# A minibinder against a bacterial copper-binding protein

The target was a copper-binding protein from Pseudomonadota, possibly a single domain of it.

Target sequence: MKTTGLALALALACASAYGAGDLTRQEPTRVTMVLGNAKGEHRFSPDSLTLETGKLYVLRLENPSANEYYFGSQGLADAVYSRKVVVLGPDAKAVAEVYGPVRRVELKPGSVVEWWFLPVRTGRFEDVMSTRTHTEAGMRATIDVK

The site combined strand residues with neighbouring loops, offering hydrophobic side chains, exposed backbone and positively charged arginines. Facing it was a 91-residue minibinder.

Starting design: MSEKLKKVAEKLAEKYKDKKGFKQLLFLDEDPILVFVKYEDNGEEYPYLFLVPLDVAEEKNAEELTEKISNAIDYYISAGMKKNFVEVDIR

The predicted pose of the binder on its target:
């Protein structure tokens, strides 16, 4: 039985493609956080995320509610290189992209934005907030970067 | 990615893939060009971000740009700038 030769050939092909392609073509990890809900409760869902330095992320922020919400964390903003924020239209197409540091975003009812970033510092960020009033109503989240 | 920047990324990958302590090198062809390095020493990981403005990159051929980036990487790591994060603007 000659299974060893087949595995070796696959490894060599992967090694050749792996060098330059893997270096420049890391696919971002997509993560979703929903602001509010259909019941009108002020929540982040999930209320906990764990991220890794050196991984590319797309944080999809969704507001399916009838309320306006903010998403912001100065701690996280200081720990990432912000690549862009993408504002999605109703058909899920980008209608605007914002470049530069991101302090916070406001999501109108029914809106979706994507924050594209690279975590570059470790930390535990408990300052994820919409508004102070929403925090008092229990809208809290923690984002860990390891 | 332009042919020049692809060549730069390949040369950087080749230089660091077998060097002790280099856990990650990420090259993104954006403006600025982003080079992220994760280096481990004594069980601790140290992140470095090198940013190369596109106008600086355009003034150099692939060999010159590779040398400029790798010299910056080698300098900051050998200098022991071991902080939670180091950001370097390469001119």
């Amino acid at each position: 039985m000659k299974t060893t030769g087949l595995a070796l050939a696959l490894a060599l092909a992967c090694a050749s493609a792996y060098g330059a392609g893997d270096l420049t073509r890391q696919e971002p990890t997509r993560v979703t956080m929903v602001l509010g809900n259909a019941k009108g409760e002020h929540r982040f869902s999930p209320d906990s995320l764990t991220l890794e330095t050196g991984k590319l992320y797309v944080l999809r922020l969704e507001n399916p509610s009838a309320n306006e919400y903010y998403f912001g964390s100065q701690g996280l903003a200081d720990a990432v290189y912000s690549r862009k924020v993408v504002v999605l239209g109703p058909d899920a197409k980008a209608v605007a992209e914002v470049y530069g540091p991101v302090r916070r975003v406001e999501l109108k009812p029914g809106s979706v934005v994507e924050w594209w970033f690279l975590p570059v510092r470790t930390g535990r960020f408990e300052d994820v907030m919409s508004t102070r009033t929403h925090t008092e109503a229990g809208m809290r989240a923690t984002i860990d970067v390891k | 990615m332009s042919e020049k920047l692809k060549k730069v990324a390949e040369k950087l990958a080749e230089k660091y893939k077998d060097k002790k302590g280099f856990k990650q090198l990420l090259f993104l062809d954006e403006d600025p060009i982003l080079v992220f390095v994760k280096y481990e020493d004594n069980g601790e990981e140290y992140p470095y971000l090198f940013l190369v403005p596109l106008d600086v990159a355009e003034e150099k051929n692939a060999e010159e740009l590779t040398e400029k980036i790798s010299n910056a990487i080698d300098y900051y790591i050998s200098a022991g700038m071991k902080k939670n994060f180091v950001e370097v603007d390469i001119r």

Every structure and binding outcome here was predicted, with no experimental measurements behind it. In each round, a script mutated the working design, the best so far, and the variant was compared with it. Mutations came in groups, so none could be judged alone.

## The binder's sheet and flanking loops

Round 1 changed the binder by A9->I, F27->S, P47->L and N84->Q. A9 had no steady contact, while F27 touched target T24, P47 touched target V120 and N84 hydrogen-bonded to target T122. What followed for predicted binding was impairment. In a shifted pose, S27 made backbone hydrogen bonds with target G21 and L23, and L47 reached target T53, V120 and R121. These gains apparently failed to offset lost contacts, including binder L26 on target L118 and binder L28 on target L56.

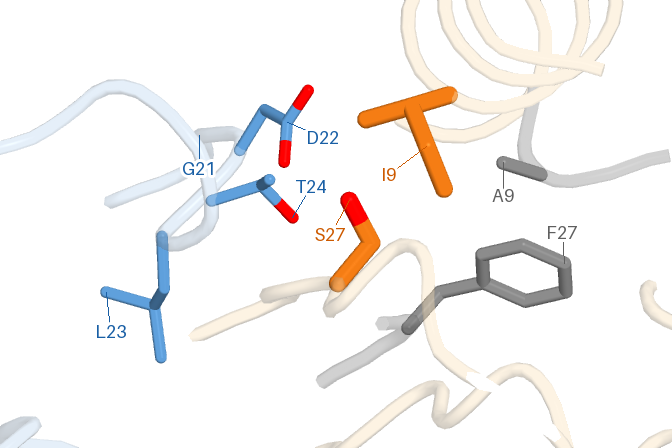
F27->S and A9->I near target G21 through T24, with old side chains gray, new ones orange and target residues blue. Dashes in these pictures mark polar contacts in a single prediction; the text counts only contacts that most of the models share.

Round 2 brought M1->I, L34->V, F36->M and P47->G, whose original residues touched the target at T24, Y81, the G54/L118/V120 patch and V120, respectively. The predicted outcome was a greatly destabilized complex. V34 and M36 kept their partners, but I1 and G47 had none, and the binder shifted. Smaller or more flexible side chains may have filled the surface less well.

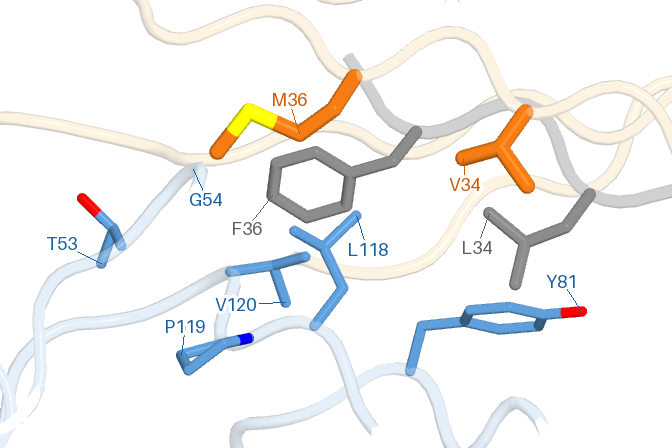
F36->M and L34->V with target G54, Y81, L118 and V120.

Round 3 combined Q24->I, L25->V, L26->A and N84->S. Q24 had hydrogen-bonded to the target's G54 backbone, L25 lay against its L23, L26 against its L56 and L118, and N84 bonded to its T122. With these in place, the binder was predicted to bind about the same. The pose moved, putting I24 on target A20 and L23, V25 on target Q26, and binder F27 on target Q26, K55 and L56. This fresh packing may have compensated for A26 and S84 contributing little.

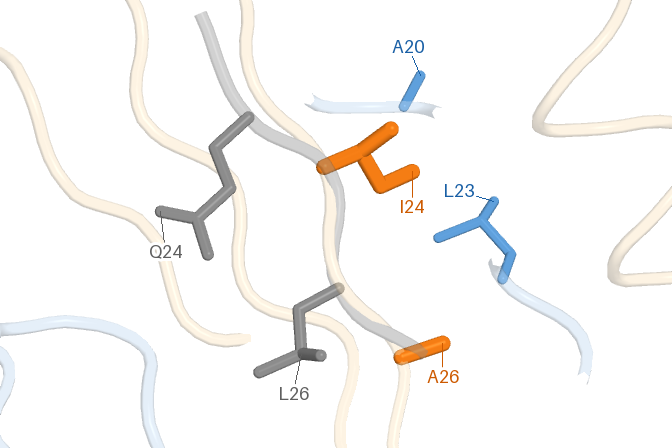
Q24->I and L26->A near target A20 and L23, with the old binder laid onto the new pose.

In round 4, the binder received F36->H, K38->R, N84->F and F85->I. F36 had covered target G54, L118 and V120, K38 and N84 had hydrogen-bonded to target T53 and T122, and F85 rested on target V120 and R121. Predicted binding was severely impaired. No reliable pose emerged, so the cause was uncertain, though histidine would be a polar substitute on a largely hydrophobic patch.

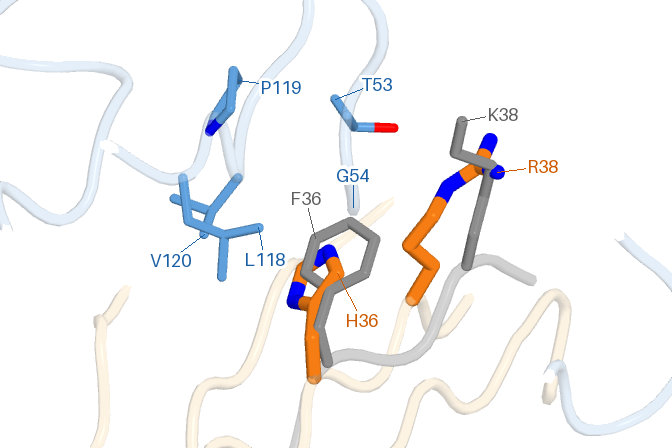
F36->H and K38->R with target T53, G54, L118 and V120.

## Strand 1 and its neighbours

Round 5 made E10->Q, Q24->R, L25->G and F36->M. E10 had no regular partner, Q24 and F36 both met target G54, F36 also covered target L118 and V120, and L25 touched target L23. The modelled complex was strongly destabilized. M36 retained its partners, but R24 moved to target L23 and G25 only grazed it. Glycine, a poor strand former, may have loosened the strand, whose L26 and L28 also lost packing.

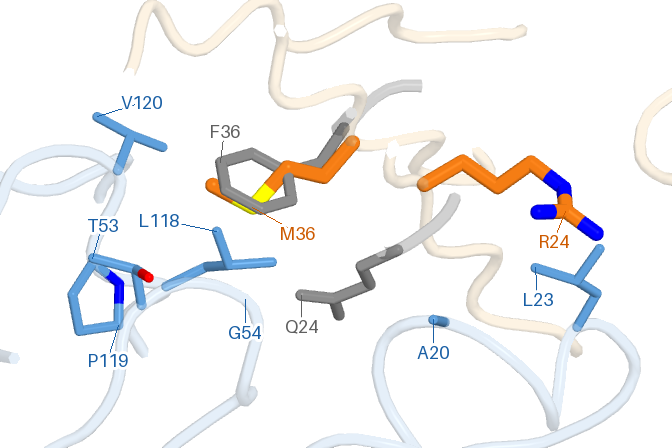
Q24->R and F36->M with target L23, G54, L118 and V120.

Round 6 tried M1->F, E10->R, F27->Y and P32->Y. M1 and F27 had touched target T24, P32 brushed target Y81, and E10 had no steady contact. The variant was expected to bind far worse. R10 found target Y18, while Y27 packed against target G21, L23 and L118 and bonded to the G54 backbone. It may simply have displaced its neighbours, since binder Q24 lost target G54 and binder L26 lost target L118.

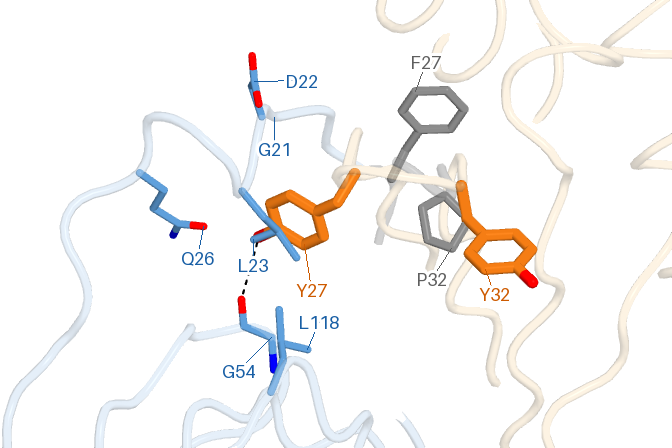
F27->Y and P32->Y near target G21, L23, G54 and L118, with the old binder laid onto the new pose.

Round 7 paired L26->N with F27->Q, replacing residues that lay on target L56 and L118, and on target T24, respectively. A large loss of predicted binding followed. N26 hydrogen-bonded to target D22, T24 and Q26, and Q27 to target R25 and Q26, while binder K38 left target T53. Polar groups must give up water to make such bonds, which probably made them a poor trade for hydrophobic burial.

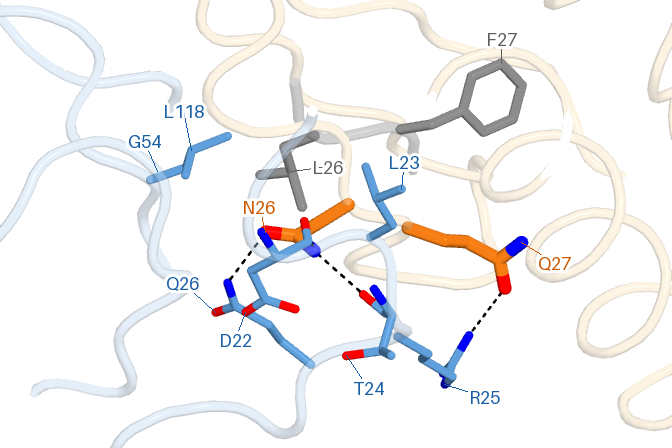
L26->N and F27->Q with target D22 through Q26, G54 and L118.

Round 8 introduced F27->K, L28->F, E30->M and F36->L. The original residues met the target at T24, L56, R83 (a salt bridge) and the G54/L118/V120 patch, in that order. The complex was predicted to be much less stable. The variant could not be placed with confidence, though removing a charge pair while reshaping hydrophobic contacts was a plausible cause.

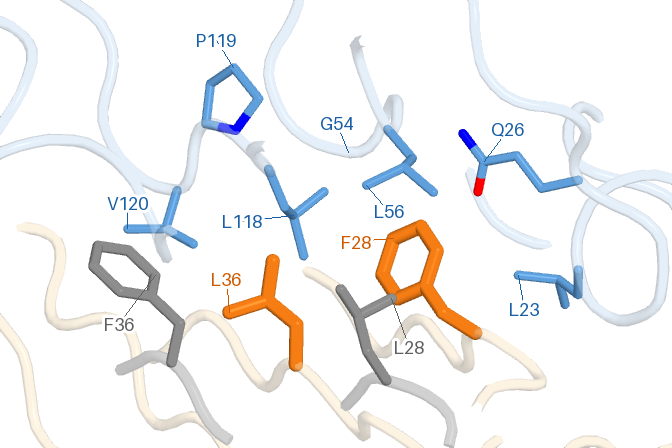
L28->F and F36->L with target G54, L56, L118 and V120.

## The face toward target Y81, R83 and T53

Round 9 combined E10->R, A13->V, L28->K and L51->N. E10 lacked a partner, while A13, L28 and L51 touched target L23, L56 and Y81, respectively. Predicted binding was worse. In the shifted pose, V13 met target A20, K28 lay on target Y81, N51 lost contact and binder E30 lost its salt bridge. Lysine may have been unwelcome so near the target's positive R83.

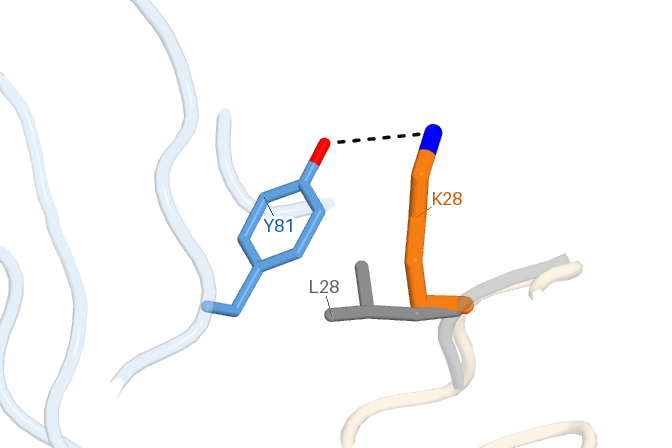
L28->K with target Y81, the old binder laid onto the new pose.

Round 10 changed L25->I and K38->S. L25 had rested on target L23, and K38 had hydrogen-bonded to the side chain and backbone of target T53. Predicted binding fell sharply. The binder adopted a different pose, with neither new residue in steady contact. Serine was probably too short to reach T53, though round 3 had lost K38 contacts at no net cost, so that was an incomplete explanation.

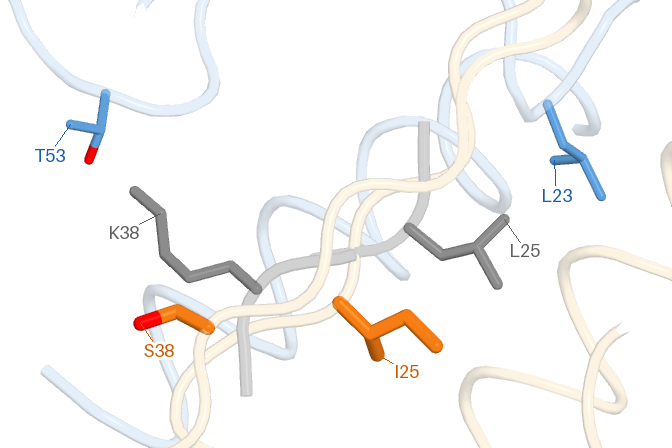
L25->I and K38->S with target L23 and T53.

Round 11 made Q24->M, E30->A, L51->I and F85->M. Q24 had bonded to target G54 and E30 to target R83, while L51 touched target Y81 and F85 touched target V120 and R121. The predicted outcome was heavy destabilization. Without a trustworthy pose the reason stayed open, although methionine and alanine could not reproduce those polar bonds.

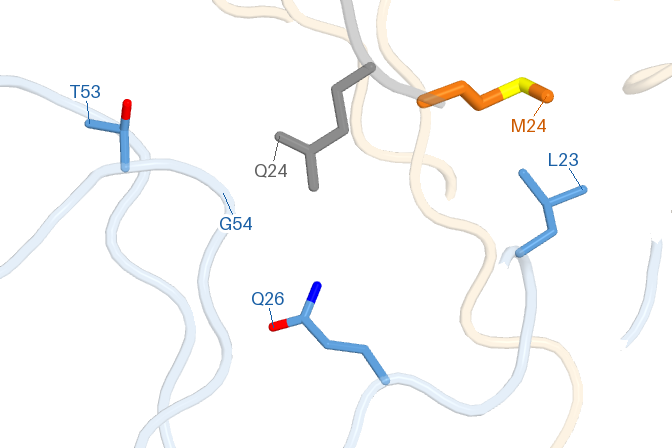
Q24->M near target T53 and G54, with the variant laid onto the earlier design's pose.

Round 12 paired L28->D with L49->F, replacing leucines on target L56 and Y81. The binder was expected to bind far worse. D28 formed a salt bridge with target R83 and touched target L23, while F49 moved to target V120. Binder L26 lost target L118, and binder F85 lost target V120. The new charge pair apparently did not repay the disturbed packing.

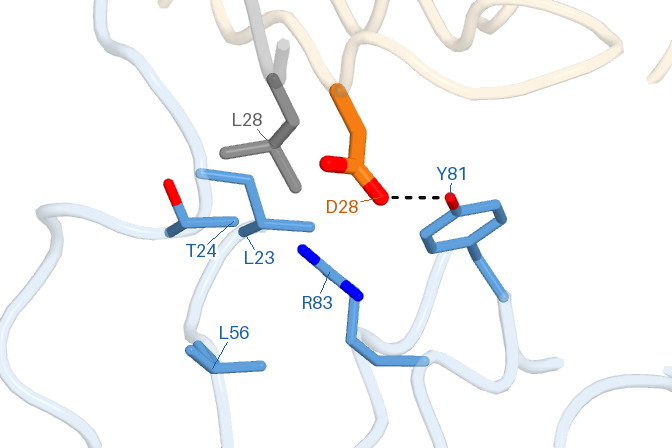
L28->D with target L23, L56, Y81 and R83.

## Around target V120

In round 13, the binder was changed by A9->G and P47->N. A9 had no steady contact, and P47 leaned on target V120. What followed for predicted binding was enhancement, and this became the working design. The pose shifted, with G9 grazing target L10 and N47 hydrogen-bonding to target T53 and the V120 backbone. An amide can link these two target loops as the earlier leucine and glycine could not, making N47 the likelier contributor.

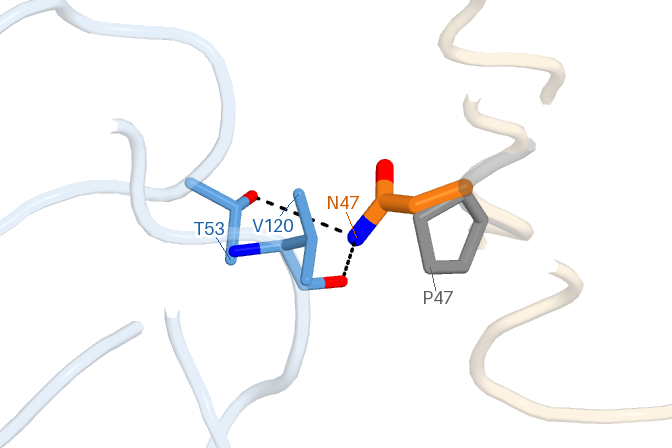
P47->N with target T53 and V120, the old binder laid onto the new pose.

Round 14 added Y16->F, G80->S, F85->Y and E87->R. Y16 had brushed target L12, F85 lay on target V120 and R121, and the others had no steady partners. The modelled complex was stabilized, and all four mutations joined the working design. Y85 kept the same partners, R87 grazed target Y81, and a shift brought binder F27 onto target L23. F16 and S80 made no steady contact, and the contacts did not clearly explain the gain.

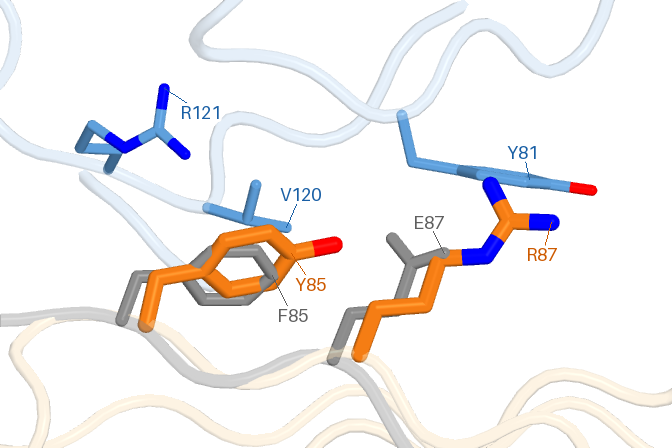
F85->Y and E87->R with target Y81, V120 and R121.

## Strand 2 and the edges of the sheet

Round 15 tried K17->S and L34->Y. K17 had no regular partner, while L34 now touched target Y81 and L118. The variant was predicted to bind much worse. S17 stayed uninvolved, Y34 kept only target Y81, and binder L26 and L28 both lost target L56. The bulkier tyrosine may have crowded this hydrophobic cluster.

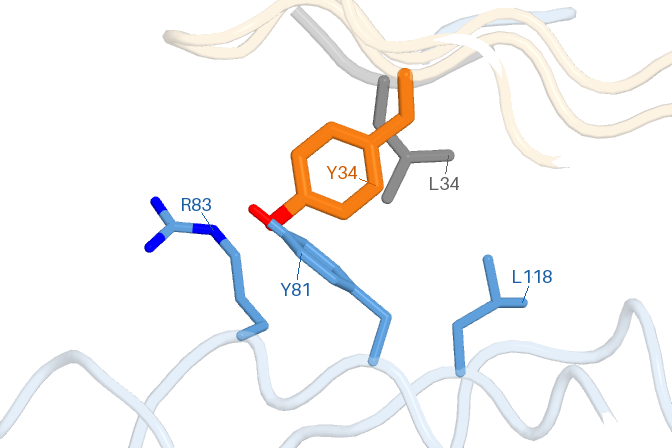
L34->Y with target Y81, R83 and L118.

Round 16 combined P32->W and F36->V. P32 had skimmed target Y81, and F36 spanned target G54, L118 and V120. Predicted binding was greatly impaired. W32 still only skimmed Y81, V36 reached only target L118, and binder Q24 left target G54 as the pose shifted. Valine was probably too small to replace the ring, despite new bonds from binder D29 to target Y81 and R83.

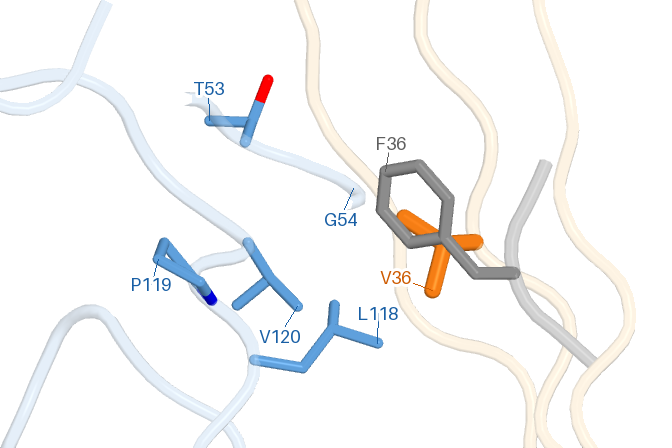
F36->V with target G54, L118 and V120.

Round 17 made D18->S and K23->R, at binder positions without steady contacts. The predicted complex was about as stable as before, so the working design stayed. Both new residues merely brushed target Y18, and binder F27 slipped off target L23. These positions were probably too peripheral to matter much.

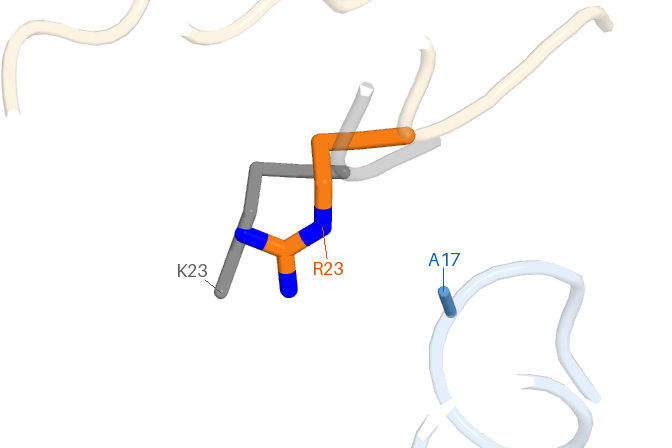
K23->R with target A17.

Round 18 paired L26->R with F27->Y, replacing residues on target L56 and L118, and on target L23. The binder was expected to bind far worse. R26 formed salt bridges with target D22 and E52, and Y27 made backbone bonds with target T24 and Q26, but the shift pulled binder Q24 off target G54. As in round 7, polar bonds seemed a poor replacement for hydrophobic packing.

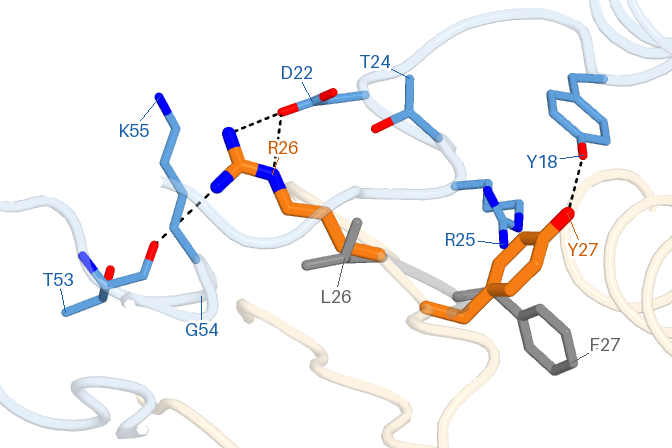
L26->R and F27->Y near target D22, T24, R25 and G54, with the old binder laid onto the new pose.

## What this target wants from a binder

The best design came from round 14 and carried A9->G, Y16->F, P47->N, G80->S, F85->Y and E87->R. It was predicted to bind far better than the start, with a confidently modelled interface.

Final design: MSEKLKKVGEKLAEKFKDKKGFKQLLFLDEDPILVFVKYEDNGEEYNYLFLVPLDVAEEKNAEELTEKISNAIDYYISASMKKNYVRVDIR

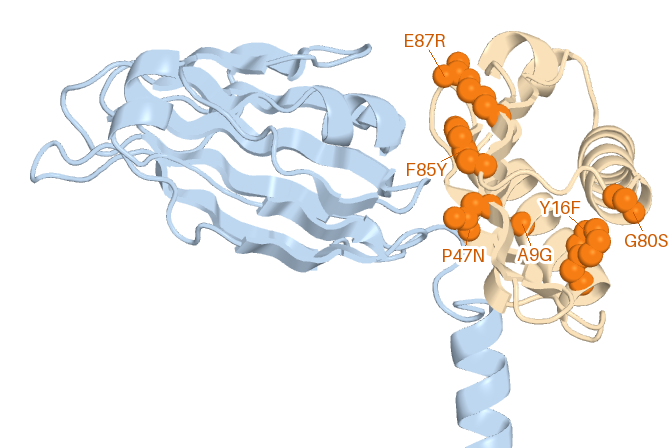
The final complex, with the target pale blue, the binder pale orange and side chains that differ from the start as orange spheres.

The predictions favored a hydrophobic sheet face, with binder L26 and L28 over target L56, and binder L34, L49 and L51 against target Y81. They favored phenylalanine at binder position 36, spanning target G54, L118 and V120, since every variant replacing it fared far worse. Aromatic rings also suited binder position 85, over target V120 and R121, and position 27, near target L23.

Around that core, the preferred design had well-placed polar groups: binder N47 linking target T53 and V120, K38 on target T53, Q24 on the target's G54 backbone, and E30 paired with target R83. Position 24 had some latitude, as isoleucine there and alanine at 26 were tolerated together in a rearranged pose.

With the caveat that no mutation was tested alone, the predictions argued against polar or charged residues at binder positions 26 and 28, resizing L34, and shrinking F36 or K38. New hydrogen bonds and salt bridges were generally disfavored when they came at the expense of the hydrophobic core.